# Refining a helical minibinder against a DUF4325 protein

The target was a DUF4325 domain-containing protein from Bacillales, and the sequence used may cover only one of its domains.

Target sequence: MLRIPVAEYLRAIVGAPYLATRPYGRQVRERVITVIQGTSNESIVNLDFEGVQFLDYSGSDELVVMLMNRIVNNELGLRYLVLSNLMEWHRENILVALERTKKHSLLEIRSEGLFLLGKVKPMLVNVLRAVYNQHVETARALADIAGHEINLASTKLSQLYQQRLIIRVESVLPEGGRQYMYRPVLPLTFHLE

Starting binder, 63 residues: DKENKEIIKIMKKIFNLAEKAKKDGTDASKEIAELIEELKRLFGGNDDLRNSIEELIKELKRL

Folding the sequences together gives this model.
């Protein structure tokens, strides 16, 4: 897991641990992208907000939402984004930014486990719980639990992978076929706010 | 860029005043309000800065 100490980047670029103004948010995002592109062996990126004293909507949009957009669009290789050490009121500003775009959801590490920031379709919430909390790894296993046809289960799992909310790997079956296997981004209990 | 640096300077003054007033048990709300009005005068035509000022006021209420 690649840890990004956001407050340290803010102090270096902004001169204070404030994620504020779009130009500064953009500069921090570009520094984070440079670091991500310099690390080919880390698929999981953790934006660590420890020590961030101020965070507004504009800085959150530039750093967090636009970084997630780059990840989902495969502009940074195959990456998964998680946030950690958010104060409650800072989380609220990130939620506002996600709500205004309505394109992305994020994963947040808390003491209780992994939380979804933003919204996904209700049918996909059940799939998230299946992968994270019930350890479902295949479209067949999901179809069995959810009472779905395998094609529908496969589509839902693929949609969550495309949003980078679950990991997908290709594996070779013992009988010689190929299938996708799915797993949590982190081995943590999933919670919905 | 000079505008963003000045914004950060004024924000630092505001947070420093709020922190000192809390430690000292004193009231700095007039001085803070004057700095917020200065931010609004200098930068209030920018929608993003207006949002920043609104969030700053909320953060100060939590102190």

The target's site combined the loop residues Tyr18, Thr21, Phe54 and Asp56 with helical residues such as Tyr24, Tyr57 and Trp89. The binder met it with helices 1 and 3.

All structures and binding effects here were computed, and only experiments could confirm them. Each trial modified the running best and was compared with it, and substitutions were carried forward only where stated.

## Trial 1: M11W

M11W enlarged the binder's Met11, which lay against the target's Tyr18 and Phe54. The change was predicted to be severely damaging, and no reliable bound arrangement emerged. A rigid indole may not have fitted where flexible methionine did.

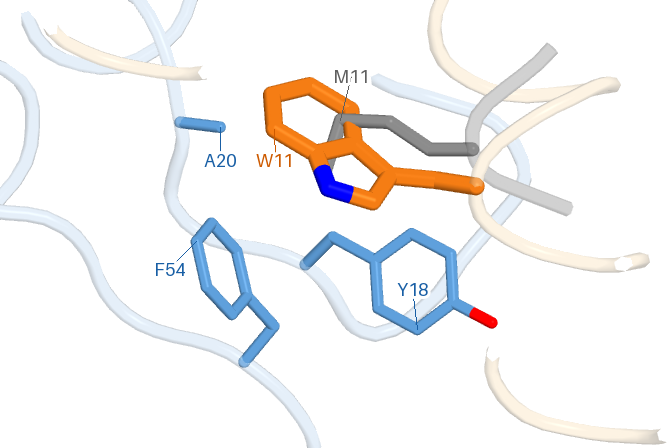
M11W near the target's Tyr18, Ala20 and Phe54, with the old side chain gray, the new one orange and target residues blue. Here and below, any dashes link polar atoms that lie close in one sampled model; the discussion ignores those that don't recur across predictions.

## Trial 2: E59F

On helix 3, E59F replaced a glutamate that touched the target's Phe54 and Trp89 and hydrogen-bonded to the latter. Computed binding went up, making this the running best.

Phe59 contacted both rings without the hydrogen bond, and their largely nonpolar surface probably suited it better than a carboxylate. The binder's Glu55 also switched its hydrogen bond from the target's Asn93 to the backbone of Tyr57, while binder Arg62 gained a salt bridge to target Glu92.

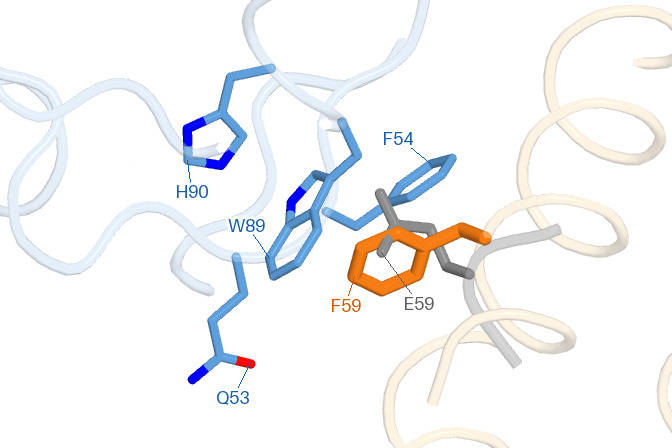
E59F beside the target's Gln53, Phe54, Trp89 and His90.

## Trial 3: K5D

K5D reversed the charge of the binder's Lys5, which only grazed the target's Tyr24. The modelled interaction got weaker. Asp5 did gain a hydrogen bond to Tyr24, so the contacts did not explain the loss. Aspartate's low helix propensity may have contributed.

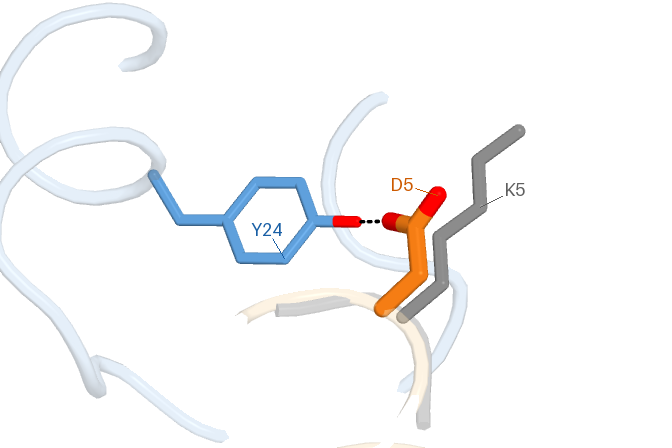
K5D beside the target's Tyr24.

## Trial 4: K5E

K5E gave the same lysine, at the edge of the target's Tyr24, a longer acidic replacement. It was predicted to be neutral. Glu5 likewise only brushed the ring. Since glutamate suits helices better, aspartate's penalty may have reflected its geometry more than its charge.

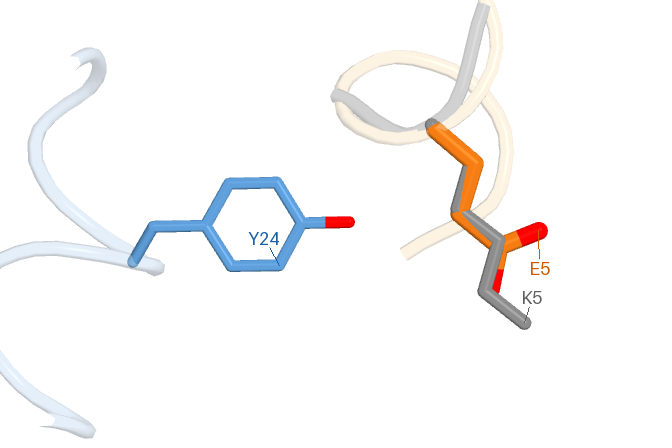
K5E beside the target's Tyr24.

## Trial 5: N4S

The binder's Asn4, shortened by N4S, had hydrogen-bonded to the target's Thr21 and rested against Thr21, Pro23 and Tyr24. The substitution was predicted to be tolerated, without gain. Ser4 kept everything except the Pro23 contact, which the binder's Asp1 took over. A small polar group apparently sufficed.

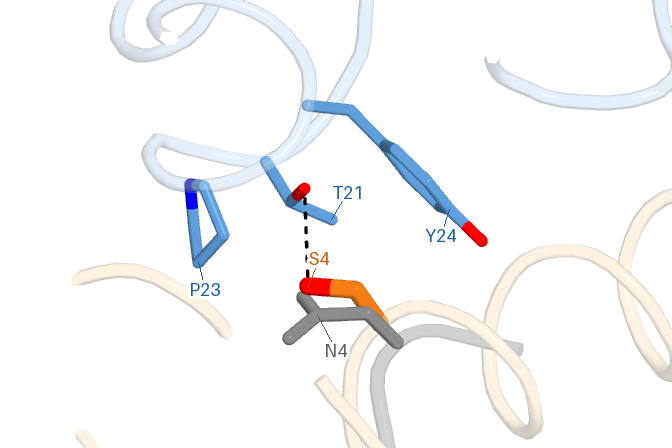
N4S with the target's Thr21, Pro23 and Tyr24.

## Trial 6: K12M, D48G and S52G

K12M replaced a lysine that lay on the target's Ala16 and Tyr18 and hydrogen-bonded to the Gly15 backbone. D48G and S52G removed side chains that formed, respectively, a salt bridge with target Arg22 and a hydrogen bond with target Asp56.

Computed binding went down sharply, and the binder could not be placed with confidence. Besides deleting polar contacts, the glycines may have loosened helix 3, though no substitution was isolated here.

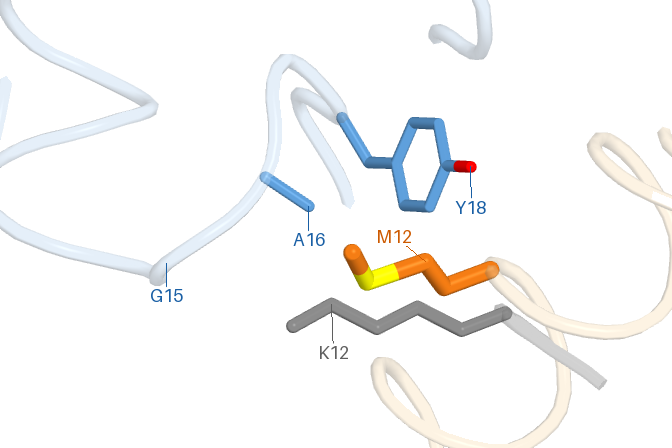
K12M near the target's Gly15, Ala16 and Tyr18.

## Trial 7: F15E, F59R and R62K

F15E and F59R put charges in place of binder phenylalanines, both touching the target's Phe54, with Phe15 also on Tyr18 and Phe59 on Trp89. R62K changed the arginine paired with target Glu92.

The set was predicted to be highly deleterious and gave no dependable complex. Charged groups probably covered the aromatic patch poorly, but the individual effects could not be separated.

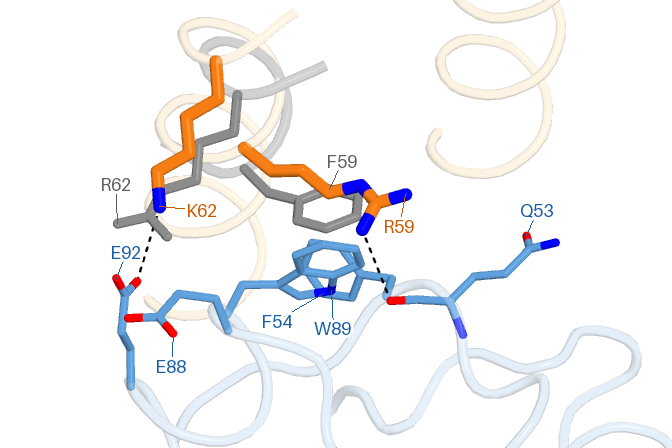
F59R and R62K with the target's Phe54, Glu88, Trp89 and Glu92.

## Trial 8: K40Y, S52T and E55Q

K40Y altered a helix 2 residue with no lasting target contact. S52T added a methyl group to the serine hydrogen-bonded to the target's Asp56. E55Q neutralized a glutamate that touched target Phe54 and Asp56 and bonded to the Tyr57 backbone.

The modelled interaction got stronger, and all three substitutions entered the running best. Thr52 kept its hydrogen bond and now also packed against Asp56. Gln55 retained the earlier contacts and added packing on Tyr57 and Trp89, while Tyr40 had no steady partner. Closer packing and less repulsion near Asp56 were plausible reasons, but the credit belonged to the set.

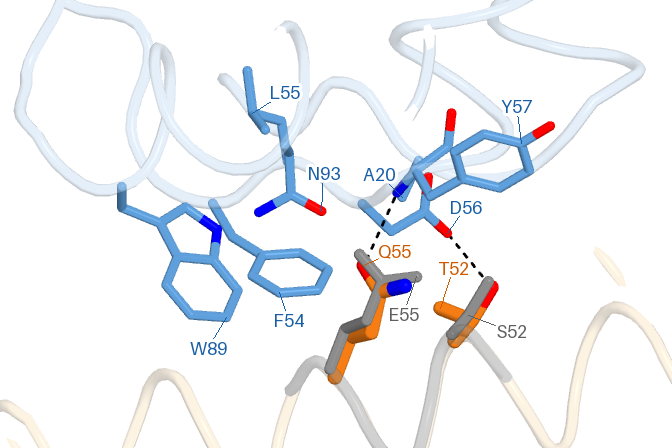
E55Q and S52T with the target's Phe54, Asp56, Tyr57 and Trp89.

## Trial 9: E19D

E19D shortened a helix 1 glutamate that had no persistent contact with the target. Computed binding held level. Asp19 also stayed clear, which probably explained the indifference, although binder Gln55 lost its packing on target Tyr57.

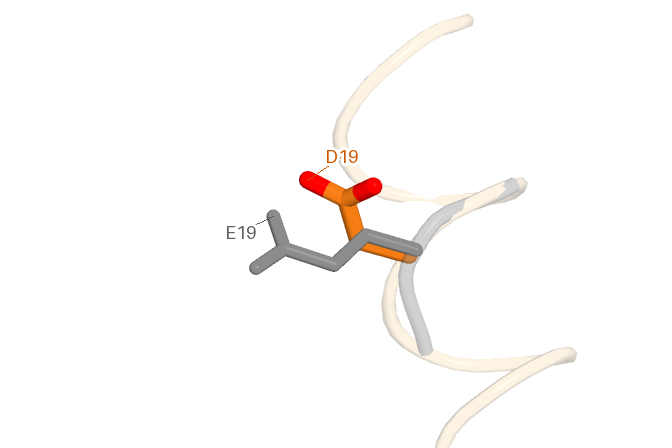
E19D, with no target residue close enough to be drawn.

## Trial 10: N4K, M11K and L56Q

N4K replaced the asparagine bonded to the target's Thr21. M11K and L56Q put polar groups at binder positions that packed on target Phe54 and, for Met11, Tyr18.

The modelled interaction got much weaker, with no trustworthy binding mode. Burying polar groups against these rings was a likely cost, though Lys4 may also have contributed.

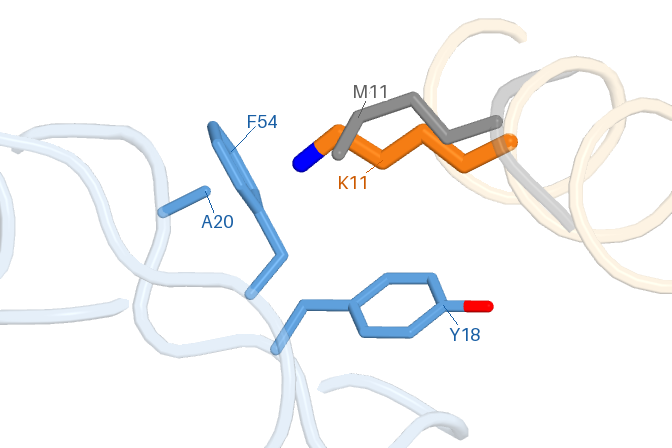
M11K near the target's Tyr18, Ala20 and Phe54, with the variant laid onto the earlier design's pose.

## Trial 11: I7L, K23R and K58R

I7L changed an isoleucine that skimmed the target's Thr21, K23R a lysine away from the interface, and K58R a lysine resting on target Trp89. Together they were predicted to be neutral. Each new residue behaved like its predecessor, as might be expected of conservative changes, though binder Gln55 again lost its packing on target Tyr57.

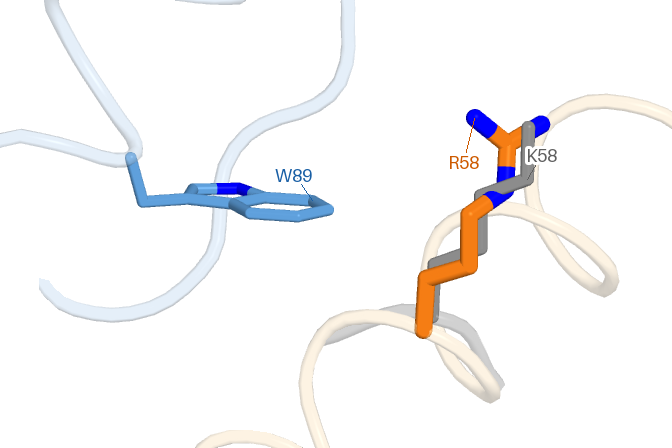
K58R beside the target's Trp89.

## Trial 12: F15K, D48E and F59M

F15K and F59M replaced the binder rings that covered the target's Tyr18, Phe54 and Trp89. D48E lengthened an aspartate that by now scarcely reached target Arg22.

Computed binding fell steeply. Lys15 left Tyr18 and Phe54 to hydrogen-bond with target Gln53, and Met59 kept only Phe54. Binder Gln55 and Lys58 also lost their packing on Tyr57 and Trp89, respectively. Glu48 formed a salt bridge with Arg22, but the new polar contacts apparently could not offset the lost aromatic packing.

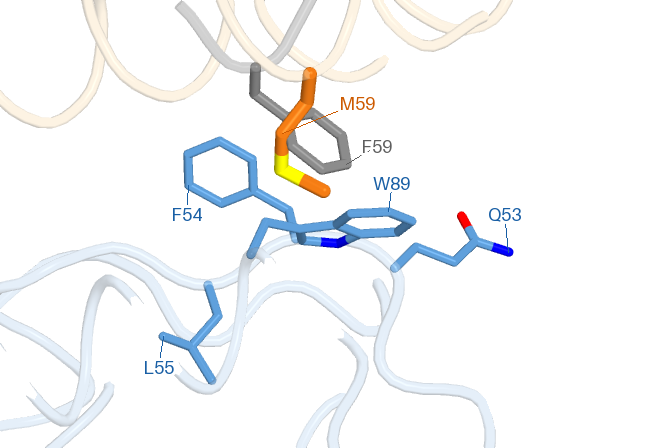
F59M with the target's Gln53, Phe54, Leu55 and Trp89.

## Trial 13: K58R

K58R, now alone, replaced the lysine lying on the target's Trp89. The modelled interaction was essentially unchanged. Arg58 kept the contact, suggesting that either long, basic side chain could cover the indole.

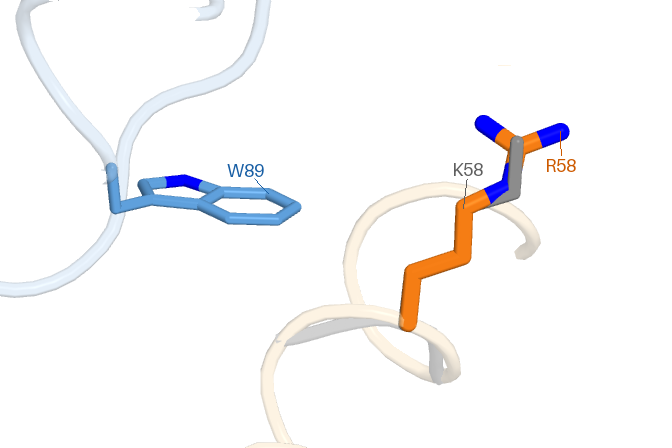
K58R next to the target's Trp89.

## Trial 14: I8S, F15Y and F59Q

I8S shrank an isoleucine nestled against the target's Val14, Tyr18 and Tyr24. F15Y added a hydroxyl to the ring on target Tyr18 and Phe54, and F59Q put an amide in place of the ring on Phe54 and Trp89.

The combination was predicted to be strongly damaging. Ser8 hardly reached its neighbors, and binder Lys12 lost its contacts with the target's Gly15, Ala16 and Tyr18. Tyr15 kept its packing and reached target Gln53, to which binder Glu19 now hydrogen-bonded. Gln59 stayed on both rings and bonded to Trp89 and the target's Leu55 backbone. Lost nonpolar contact probably outweighed these additions.

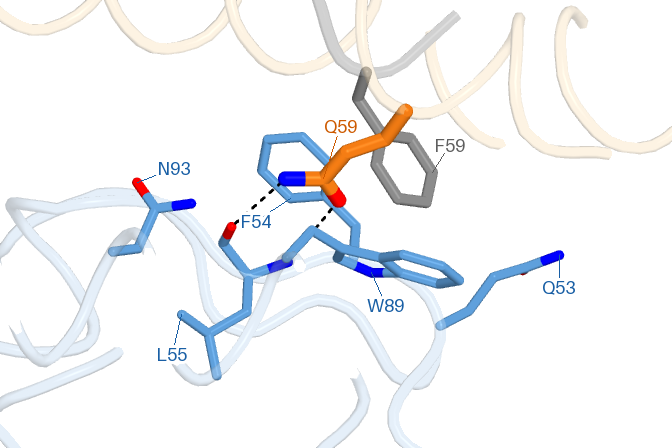
F59Q with the target's Phe54, Leu55, Trp89 and Asn93.

## Trial 15: T52A, K58E and F59W

T52A removed the hydroxyl bonded to the target's Asp56, K58E reversed the charge lying on target Trp89, and F59W enlarged the ring on Phe54 and Trp89.

Computed binding dropped a long way. Ala52 touched Asp56 without a hydrogen bond, Glu58 stayed on Trp89, and Trp59 added target Gln53 to its contacts. The missing bond, an acid near the target's Glu88 and Glu92, or crowding by the indole could each have contributed.

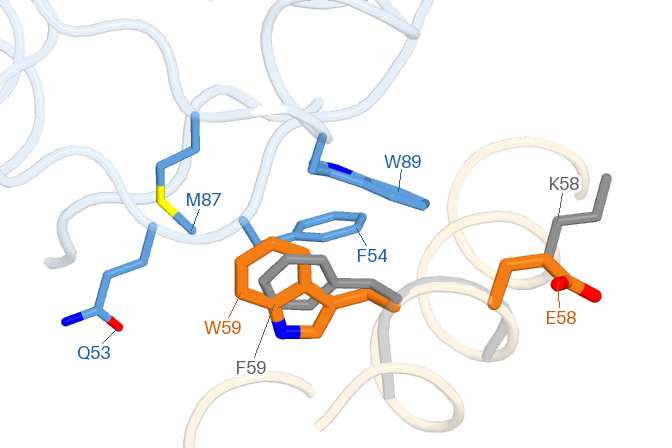
F59W and K58E with the target's Gln53, Phe54, Met87 and Trp89.

## Trial 16: K12M

K12M, this time alone, replaced the lysine that bonded to the target's Gly15 backbone and lay on Ala16 and Tyr18. It was predicted to be tolerated, with no advantage. Met12 kept the packing without the hydrogen bond, which therefore seemed dispensable. This pointed to the glycines in trial 6, although that trial had a different background.

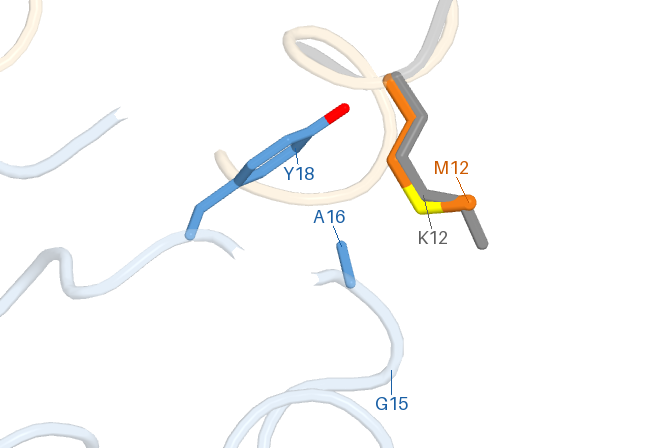
K12M beside the target's Gly15, Ala16 and Tyr18.

## Trial 17: M11W, T52K and Q55N

M11W enlarged the methionine on the target's Tyr18 and Phe54, and T52K replaced the threonine bonded to target Asp56. Q55N shortened the glutamine spanning target Phe54, Asp56, Tyr57 and Trp89.

The result was predicted to be severely deleterious, and no convincing complex formed. M11W alone had done the same to the starting binder, so little could be inferred about the other two substitutions.

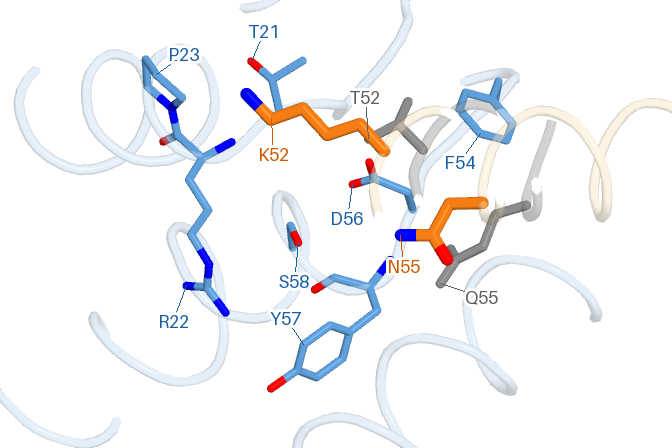
Q55N and T52K near the target's Arg22, Phe54, Asp56 and Tyr57, with the variant laid onto the earlier design's pose.

## What this target wants from a binder

The best design overall came from trial 8 and carried K40Y, S52T, E55Q and E59F. Its interface was modelled with confidence, and its predicted binding was far better than that of the start.

Final binder: DKENKEIIKIMKKIFNLAEKAKKDGTDASKEIAELIEELYRLFGGNDDLRNTIEQLIKFLKRL

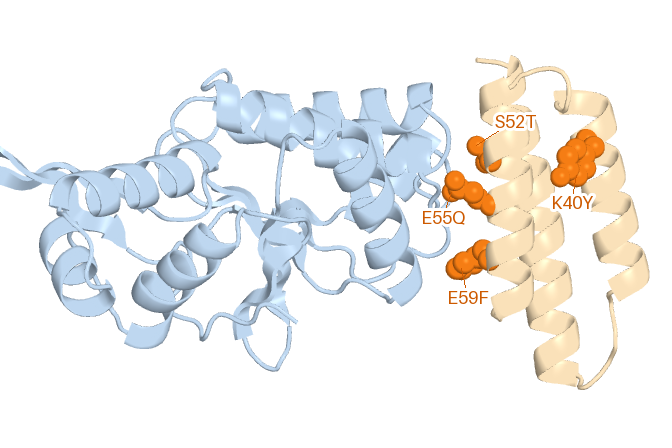
The final complex, with the target pale blue, the binder pale orange and side chains that differ from the start as orange spheres.

The predictions favored nonpolar cover for the target's Tyr18, Phe54 and Trp89, supplied by the binder's Ile8, Met11, Phe15, Leu56 and Phe59. The clearest single results were the preferences for methionine over tryptophan at position 11 and phenylalanine over glutamate at position 59.

Beside the target's Asp56 and Tyr57, they favored a design with uncharged hydrogen-bonding residues, the binder's Thr52 and Gln55. Basic residues lined Trp89, with lysine or arginine at binder position 58 and Arg62 pairing with the target's Glu88 and Glu92. Binder position 4 accepted asparagine or serine, and position 12 lysine or methionine.

The predictions argued against tryptophan at binder position 11 and aspartate at position 5. On the evidence of combined substitutions only, they also disfavored glycines in helix 3 and trading nonpolar packing for charges or extra hydrogen bonds.